# Designing a minibinder for a DUF4279 protein

A glutamate on a target helix sits beside a hydrophobic patch, bordered by a strand and a long loop. This site belongs to a DUF4279 domain-containing protein from *Megalodesulfovibrio gigas*.

Target sequence: MRSVCMSTATCTAQLVIAGRFDPHEFTRLSGMKPTGVRRRGDFIKGTIEQHDQDQWIVATPPRRGGRCEDVLYDLFSLASPHAQNLHFLAQLHGLQSTIRLAVTVEKGASLPVLELSPESLRRMEVLGATLAIHMQPAAD

Starting minibinder: MSSSLPIEVEPEGEEGEVPFFVIARRDGKIVLEMDAVNADPLLVEEGRRNAERLKRLIEEYVRSRR

Predicted starting complex, target first:
């Protein structure tokens, strides 16, 4: 017997620090290498609008089939050695720290139950980050 | 000092737009945002239920921090 009802969500997580700053200098001061950078003036994909902020981004690989919170644990594992410094530098420079959790739900599947442990909430506080959760159906 | 700021859940967006939920502390900092993009009505309703559940979890966390 095959379990076809093991429909999955794909979850990804990113720490995004945004504002008006030099992301290269932020990397140097924080001691943490980002996985991505966006600059003011970059076009927002699919539009004629432009980003009005610089962004310093650490992204985790996506996870399928598990709990969405597992990608948060991955992100915290990467950020944890730097968390207080990242928080301090973001505050010093007036930057916004956001954790973005993206949930892509396969067609015909139910939205997974989203859970946040007290430990995850504590780690977000240490980082000084808010949480943004974006849900969308898979293209196919 | 106290870090037990109230957390609020507010719908955001104009009527007829993709639902967007914001959980923010009293100081105006956004703690949680949720939206559902290109979603049918059932996925939107499931998203709303998750948002309310997450609100309660966050409120319980804030209370436990005292």
């Amino acid at each position: 017997m095959r379990s076809v009802c093991m429909s999955t969500a794909t979850c990804t997580a990113q720490l995004v620090i945004a504002g008006r700053f030099d992301p290269h200098e932020f990397t140097r001061l924080s001691g943490m290498k980002p996985t991505g950078v966006r600059r003011r003036g970059d076009f927002i994909k699919g539009t004629i609008e432009q980003h009005d902020q610089d962004q310093w981004i650490v992204a985790t690989p996506p996870r399928r089939g598990g709990r969405c919170e597992d990608v948060l644990y991955d992100l915290f594992s990467l950020a944890s050695p730097h968390a207080q410094n990242l928080h301090f530098l973001a505050q010093l420079h007036g930057l916004q720290s956001t954790i973005r959790l993206a949930v892509t739900v396969e067609k015909g599947a139910s939205l997974p139950v989203l859970e946040l442990s007290p430990e995850s909430l504590r780690r977000m506080e240490v980082l000084g980050a808010t949480l943004a959760i974006h849900m969308q159906p898979a293209a196919d | 000092m106290s870090s037990s700021l109230p957390i609020e859940v507010e719908p955001e967006g104009e009527e007829g737009e993709v639902p967007f939920f914001v959980i923010a502390r009293r100081d105006g900092k956004i703690v949680l945002e949720m939206d559902a993009v290109n979603a049918d009505p059932l996925l939107v309703e499931e998203g709303r239920r998750n948002a309310e559940r997450l609100k309660r979890l966050i409120e319980e966390y804030v209370r436990s921090r005292r």

The 66-residue binder pairs its fourth strand with target L131–M135 and lays its helix along target S110–E125. Residues belong to the binder unless marked as the target's. All structures and binding changes are computed predictions, unconfirmed by measurement.

## R25Q

Is R25Q predicted to make binding stronger or weaker?

Result: Weaker. R25, on the third strand, forms a salt bridge with target E125 that neutral glutamine cannot keep. That may explain the loss, though the variant has no reliable pose.

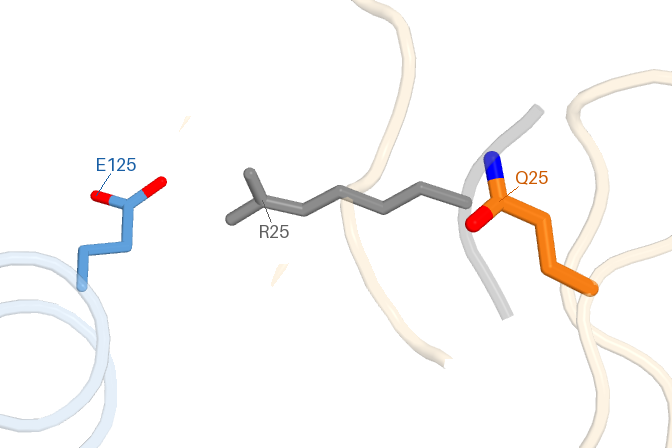
R25Q overlaid on the earlier pose near target E125, with the old side chain gray, the new orange and target residues blue. In every panel, a dashed line is a polar contact in that particular model; the text counts only contacts that most of the models share.

## E14L/D35E

Is E14L/D35E a stronger or weaker predicted binder than the starting design?

Result: Weaker. Loop residue E14 makes no lasting contact, while D35 pairs with the target strand and hydrogen-bonds to target H134. Longer glutamate may fit poorly, but the pose is uncertain and either change could be responsible.

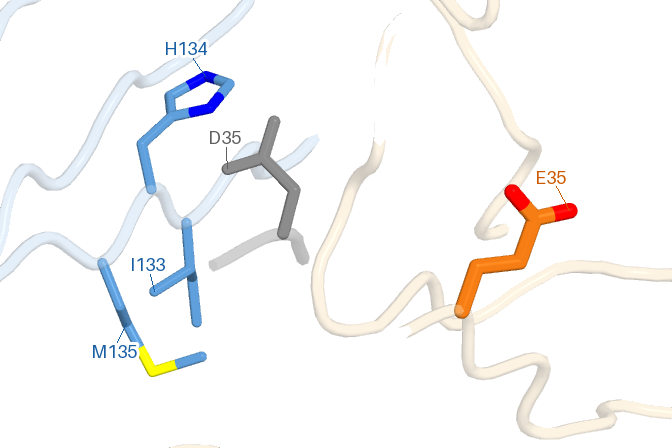
D35E overlaid on the earlier pose beside target I133, H134 and M135.

## L32M/M34W/Y61V

Where does L32M/M34W/Y61V stand against the starting design in predicted binding?

Result: Behind. L32 and M34 originally rest against the target strand, and helix residue Y61 covers target P118, L121, R122 and E125. Tryptophan may crowd one surface while valine uncovers the other, but no dependable placement shows this.

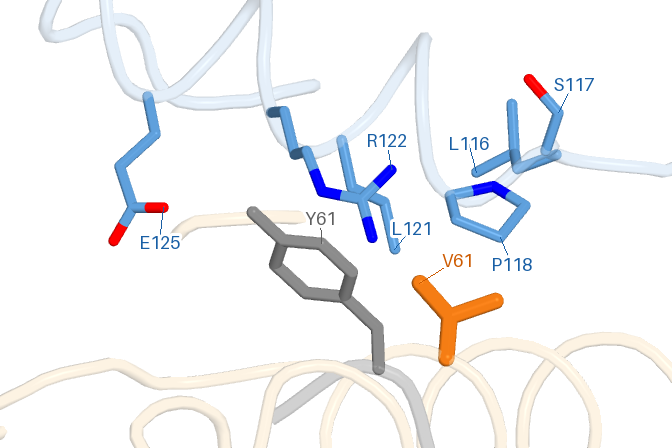
Y61V with target P118, L121, R122 and E125.

## P6V/G47A

Is P6V/G47A predicted to improve on the starting design?

Result: Yes, and both changes carry forward. Position 6 stays off the interface, and position 47 still only grazes target L111 and M135. Elsewhere, V31 gains packing against target T130, and N50 a hydrogen bond to the backbone of target P112. Valine suits strands and alanine suits helices, so either may steady the fold.

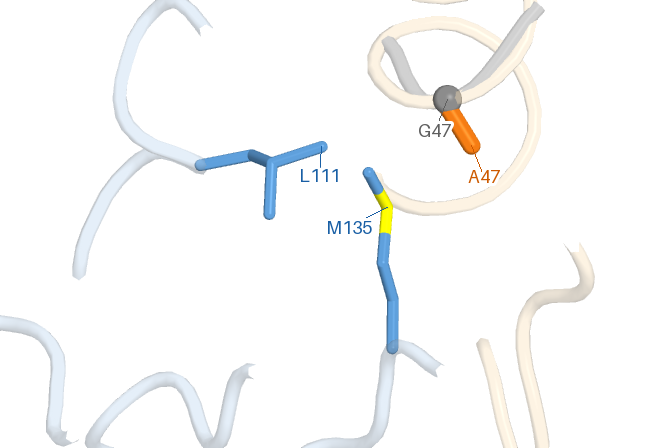
G47A near target L111 and M135.

## E46L/R53F

Does E46L/R53F give the target a stronger predicted partner than the best design so far?

Result: No, a much weaker one. On the helix, E46 hydrogen-bonds to the backbone of target L111, and R53 forms a salt bridge with target E115. Hydrophobic side chains can do neither, perhaps explaining why no convincing complex emerges.

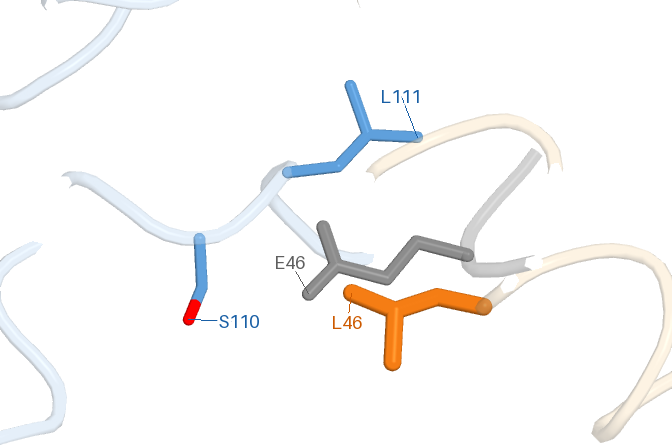
E46L overlaid on the earlier pose beside target S110 and L111.

## L54A/Y61L

Would you expect L54A/Y61L to destabilise the complex?

Result: Yes, the predicted loss is large. L54 lies against target L114 and L116, while Y61 covers the target helix and hydrogen-bonds to its E125. Shrinking both plausibly strips away packing, although the new pose is unresolved.

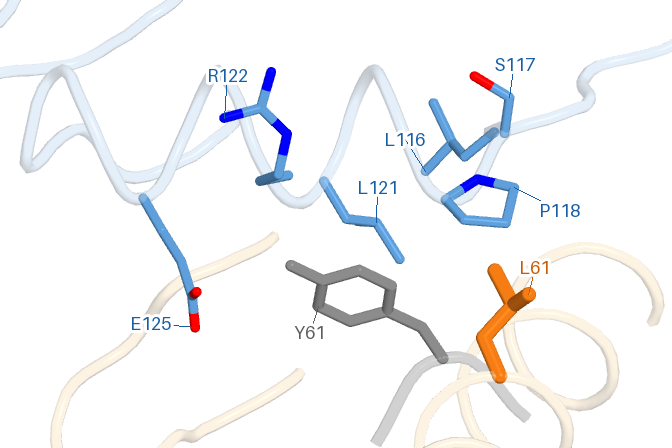
Y61L with target P118, L121, R122 and E125.

## L57N

Which word fits the predicted binding of L57N: stronger or weaker?

Result: Stronger, so the change is kept. Leucine at this helix position only brushes the target. Asparagine packs against target L116 and hydrogen-bonds to its backbone, while R53 and L54 gain packing against target E115. The amide probably helps by satisfying an exposed backbone group.

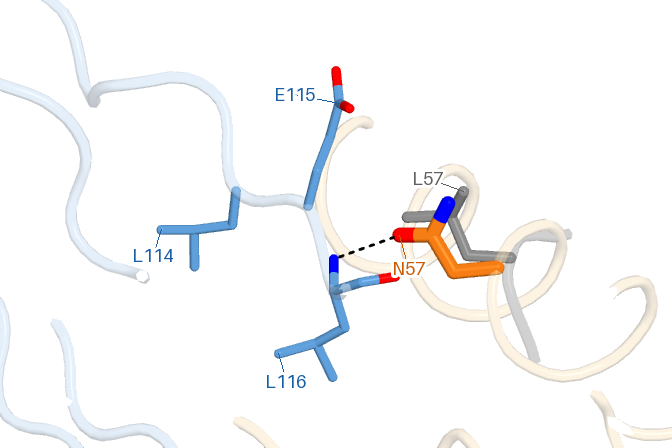
L57N beside target L114, E115 and L116.

## E46L/Y61R

Is E46L/Y61R modelled as a stronger or weaker binder than the best design so far?

Result: Far weaker. L46 touches target L111 and M135 but gives up hydrogen bonds to target S110 and L111. R61 reaches the backbone of target L116 but loses target R122 and E125. The new contacts apparently cannot replace the old.

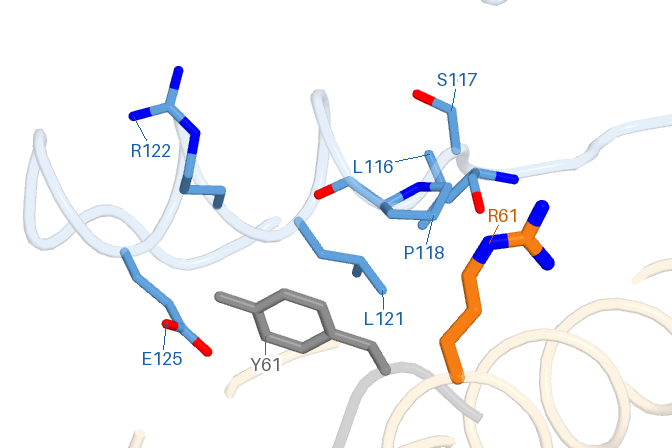
Y61R with target L116, P118, L121, R122 and E125.

## E33I/A47I/N50W

Where does predicted binding place E33I/A47I/N50W relative to the best design so far?

Result: Far behind. I33 preserves strand pairing, and I47 and W50 both reach target M135. However, N50's hydrogen bonds to the backbone of target P112 and L114 vanish, as does E46's to target L111. Added bulk may push the helix off the target loop.

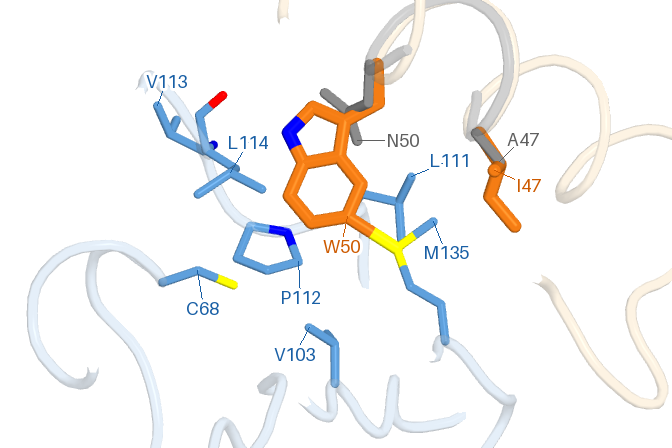
N50W and A47I among target C68, L111, P112, L114 and M135.

## V31A/M34E/N57D

Do the predictions make V31A/M34E/N57D an improvement?

Result: No, a large step backward. V31 originally touches target T130, M34 target I133 and M135, and N57 target L116. Glutamate would bring charge to a hydrophobic surface, and aspartate lacks asparagine's hydrogen-bond donor. Without a trustworthy pose, these reasons remain tentative.

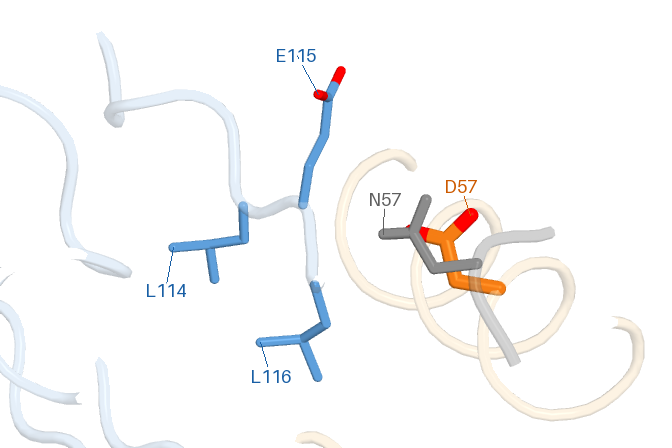
N57D beside target L114, E115 and L116.

## L43F

Should we expect L43F to give the target a stronger partner?

Result: No, a weaker one is predicted. Leucine at this helix position contacts target L111, and phenylalanine adds target M135 and Q136. The contacts do not explain the loss, but touching more is evidently no guarantee of improvement.

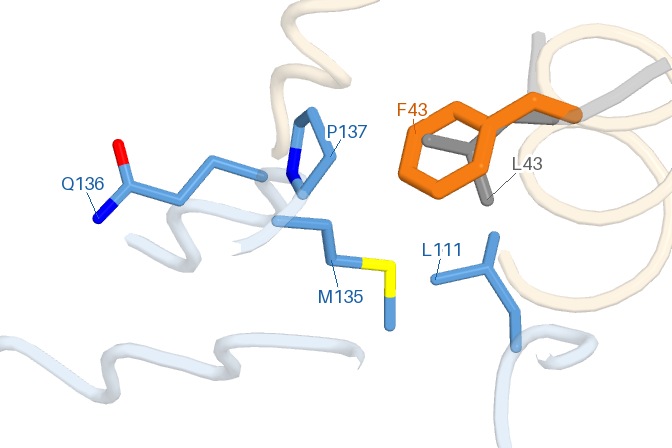
L43F with target L111, M135, Q136 and P137.

## E33P/D35L/V37A

Is E33P/D35L/V37A likely to destabilise the complex?

Result: Yes, severely, according to the prediction. All three original residues form backbone hydrogen bonds with the target strand. Proline lacks the backbone NH used in pairing, and leucine cannot keep D35's side-chain bond to target H134. Either may contribute, though the variant cannot be placed reliably.

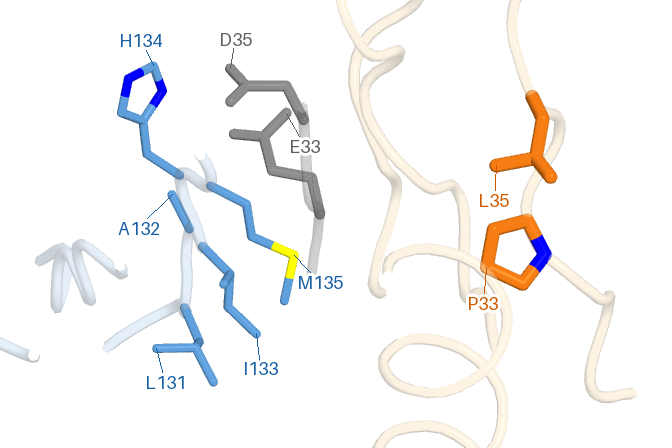
D35L and E33P overlaid on the earlier pose along target L131–M135.

## L54M

Does L54M make computed binding stronger or weaker?

Result: Neither; it is about equal, so L54 stays. Methionine keeps target L114 and L116 and trades target E115 for I133, while I58 picks up target L121. This helix position seems to accept either hydrophobic side chain.

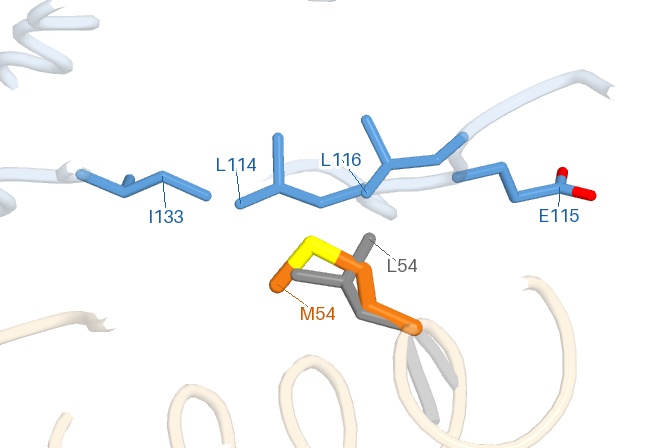
L54M among target L114, E115, L116 and I133.

## D35R/L43I/N57Y

Is D35R/L43I/N57Y a stronger or weaker predicted binder than the best design so far?

Result: Weaker. R35 keeps strand pairing but loses target H134, and I43 still meets target L111. Y57 rests against target E115 and L116 without asparagine's hydrogen bond. The lost polar contacts are plausible causes.

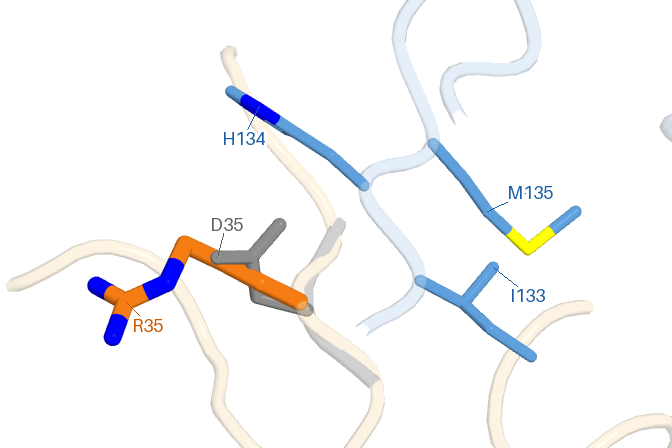
D35R beside target I133, H134 and M135.

## S4K/P11A/E12L

Where does S4K/P11A/E12L stand in predicted binding against the best design so far?

Result: Ahead, and all three changes carry forward. Position 4 lies in a loop and positions 11 and 12 in the second strand. None contacts the target consistently, before or after, so the benefit is presumably indirect.

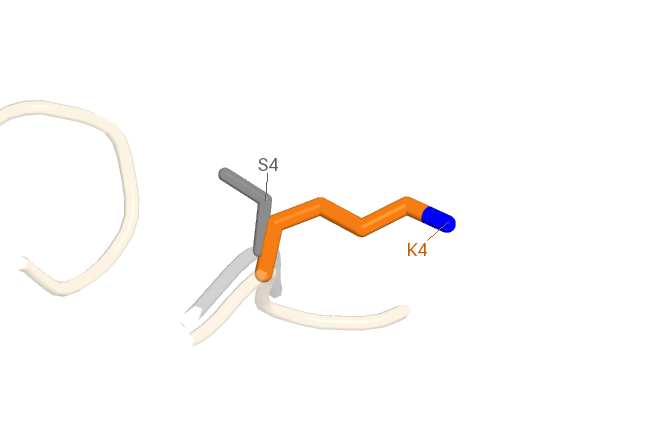
S4K, with no target residue close enough to draw.

## L5I/D40S/L43F

Is L5I/D40S/L43F predicted to be an improvement?

Result: No, a major setback. Strand position 5 and loop position 40 stay off the interface. F43 keeps leucine's contacts with target L111 and P137, adding target V105, M135 and Q136. L43F's earlier loss makes it a suspect, but the contacts leave this drop unexplained.

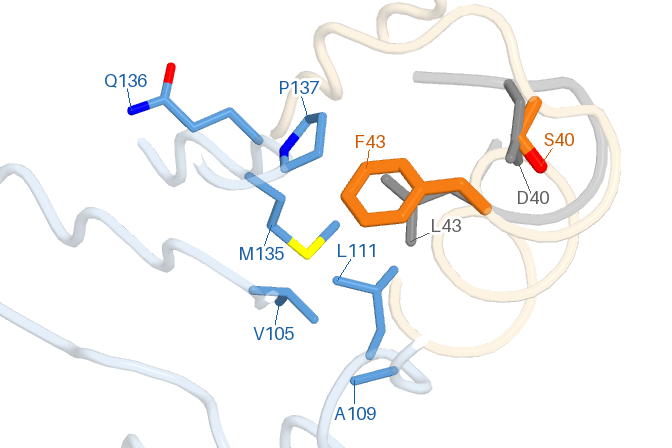
L43F and D40S with target V105, L111, M135, Q136 and P137.

## R25W/D27G/L43F

Does R25W/D27G/L43F offer the target a stronger modelled partner?

Result: No, a far weaker one. Strand position 25 no longer has a steady target contact, and neither W25 nor loop residue G27 gains one. Position 43 loses target P137, while D35 and V37 lose backbone bonds to target I133 and M135 respectively, suggesting that the strand pairing frays.

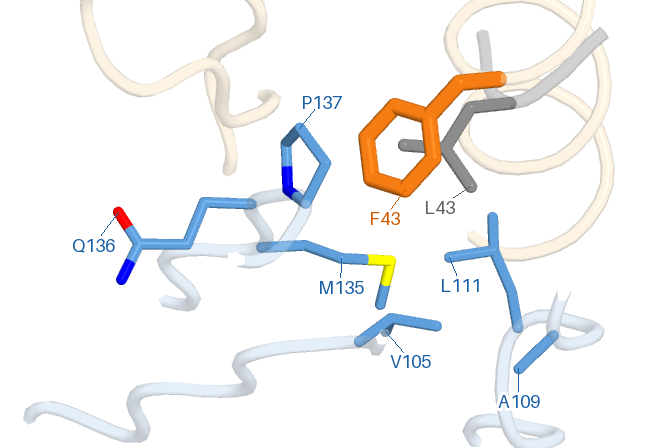
L43F with target L111, M135 and P137.

## R25W

Would you expect R25W alone to destabilise the complex?

Result: Yes, the predicted loss is large. No reliable pose emerges, and R25 has no persistent target contact here to explain why. Since glutamine also fares worse, arginine may support the binder's fold or charge balance.

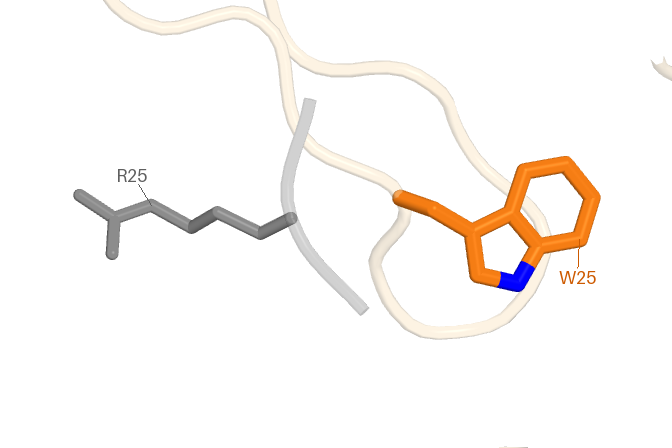
R25W, with no target residue near enough to show.

## F21Y

Is predicted binding stronger or weaker with F21Y?

Result: Much weaker. Neither ring on the third strand steadily contacts the target, yet E46 loses its hydrogen bond to target S110, and N57 its packing against target L116. The added hydroxyl may disturb internal packing that positions the helix.

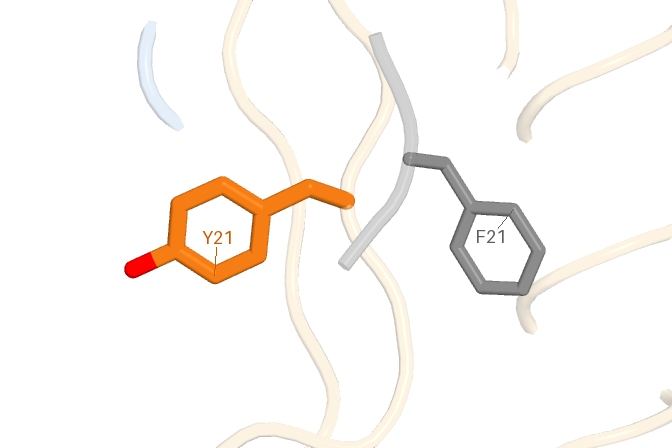
F21Y, with no target residue within drawing range.

## What this target wants

The best design overall is S4K/P6V/P11A/E12L/G47A/L57N, predicted to bind far better than the start, with a confidently modelled interface.

Final sequence: MSSKLVIEVEALGEEGEVPFFVIARRDGKIVLEMDAVNADPLLVEEARRNAERLKRNIEEYVRSRR

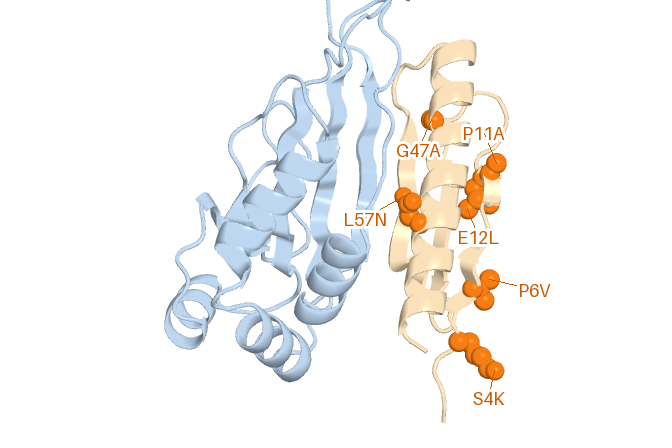
The final complex, with the target pale blue, the binder pale orange and side chains that differ from the start as orange spheres.

The predictions favor backbone pairing from V31, E33, D35 and V37 to target L131, I133 and M135. Hydrophobic L32 and M34 pack alongside, and short, polar D35 engages target H134.

Along the helix, they favor polar E46, N50 and N57 for hydrogen bonds to the target loop's backbone, leucine at 43, and leucine or methionine at 54. Y61 covers the target helix and joins R65 in engaging target E125. Away from the interface, they favor keeping F21 and R25, and they reward P6V/G47A and S4K/P11A/E12L as groups, probably through indirect effects.

They disfavor phenylalanine at 43. Designs with combined changes also argue against proline in the pairing strand, charge at 34, replacing Y61, and trading the helix's hydrogen bonds for hydrophobic bulk.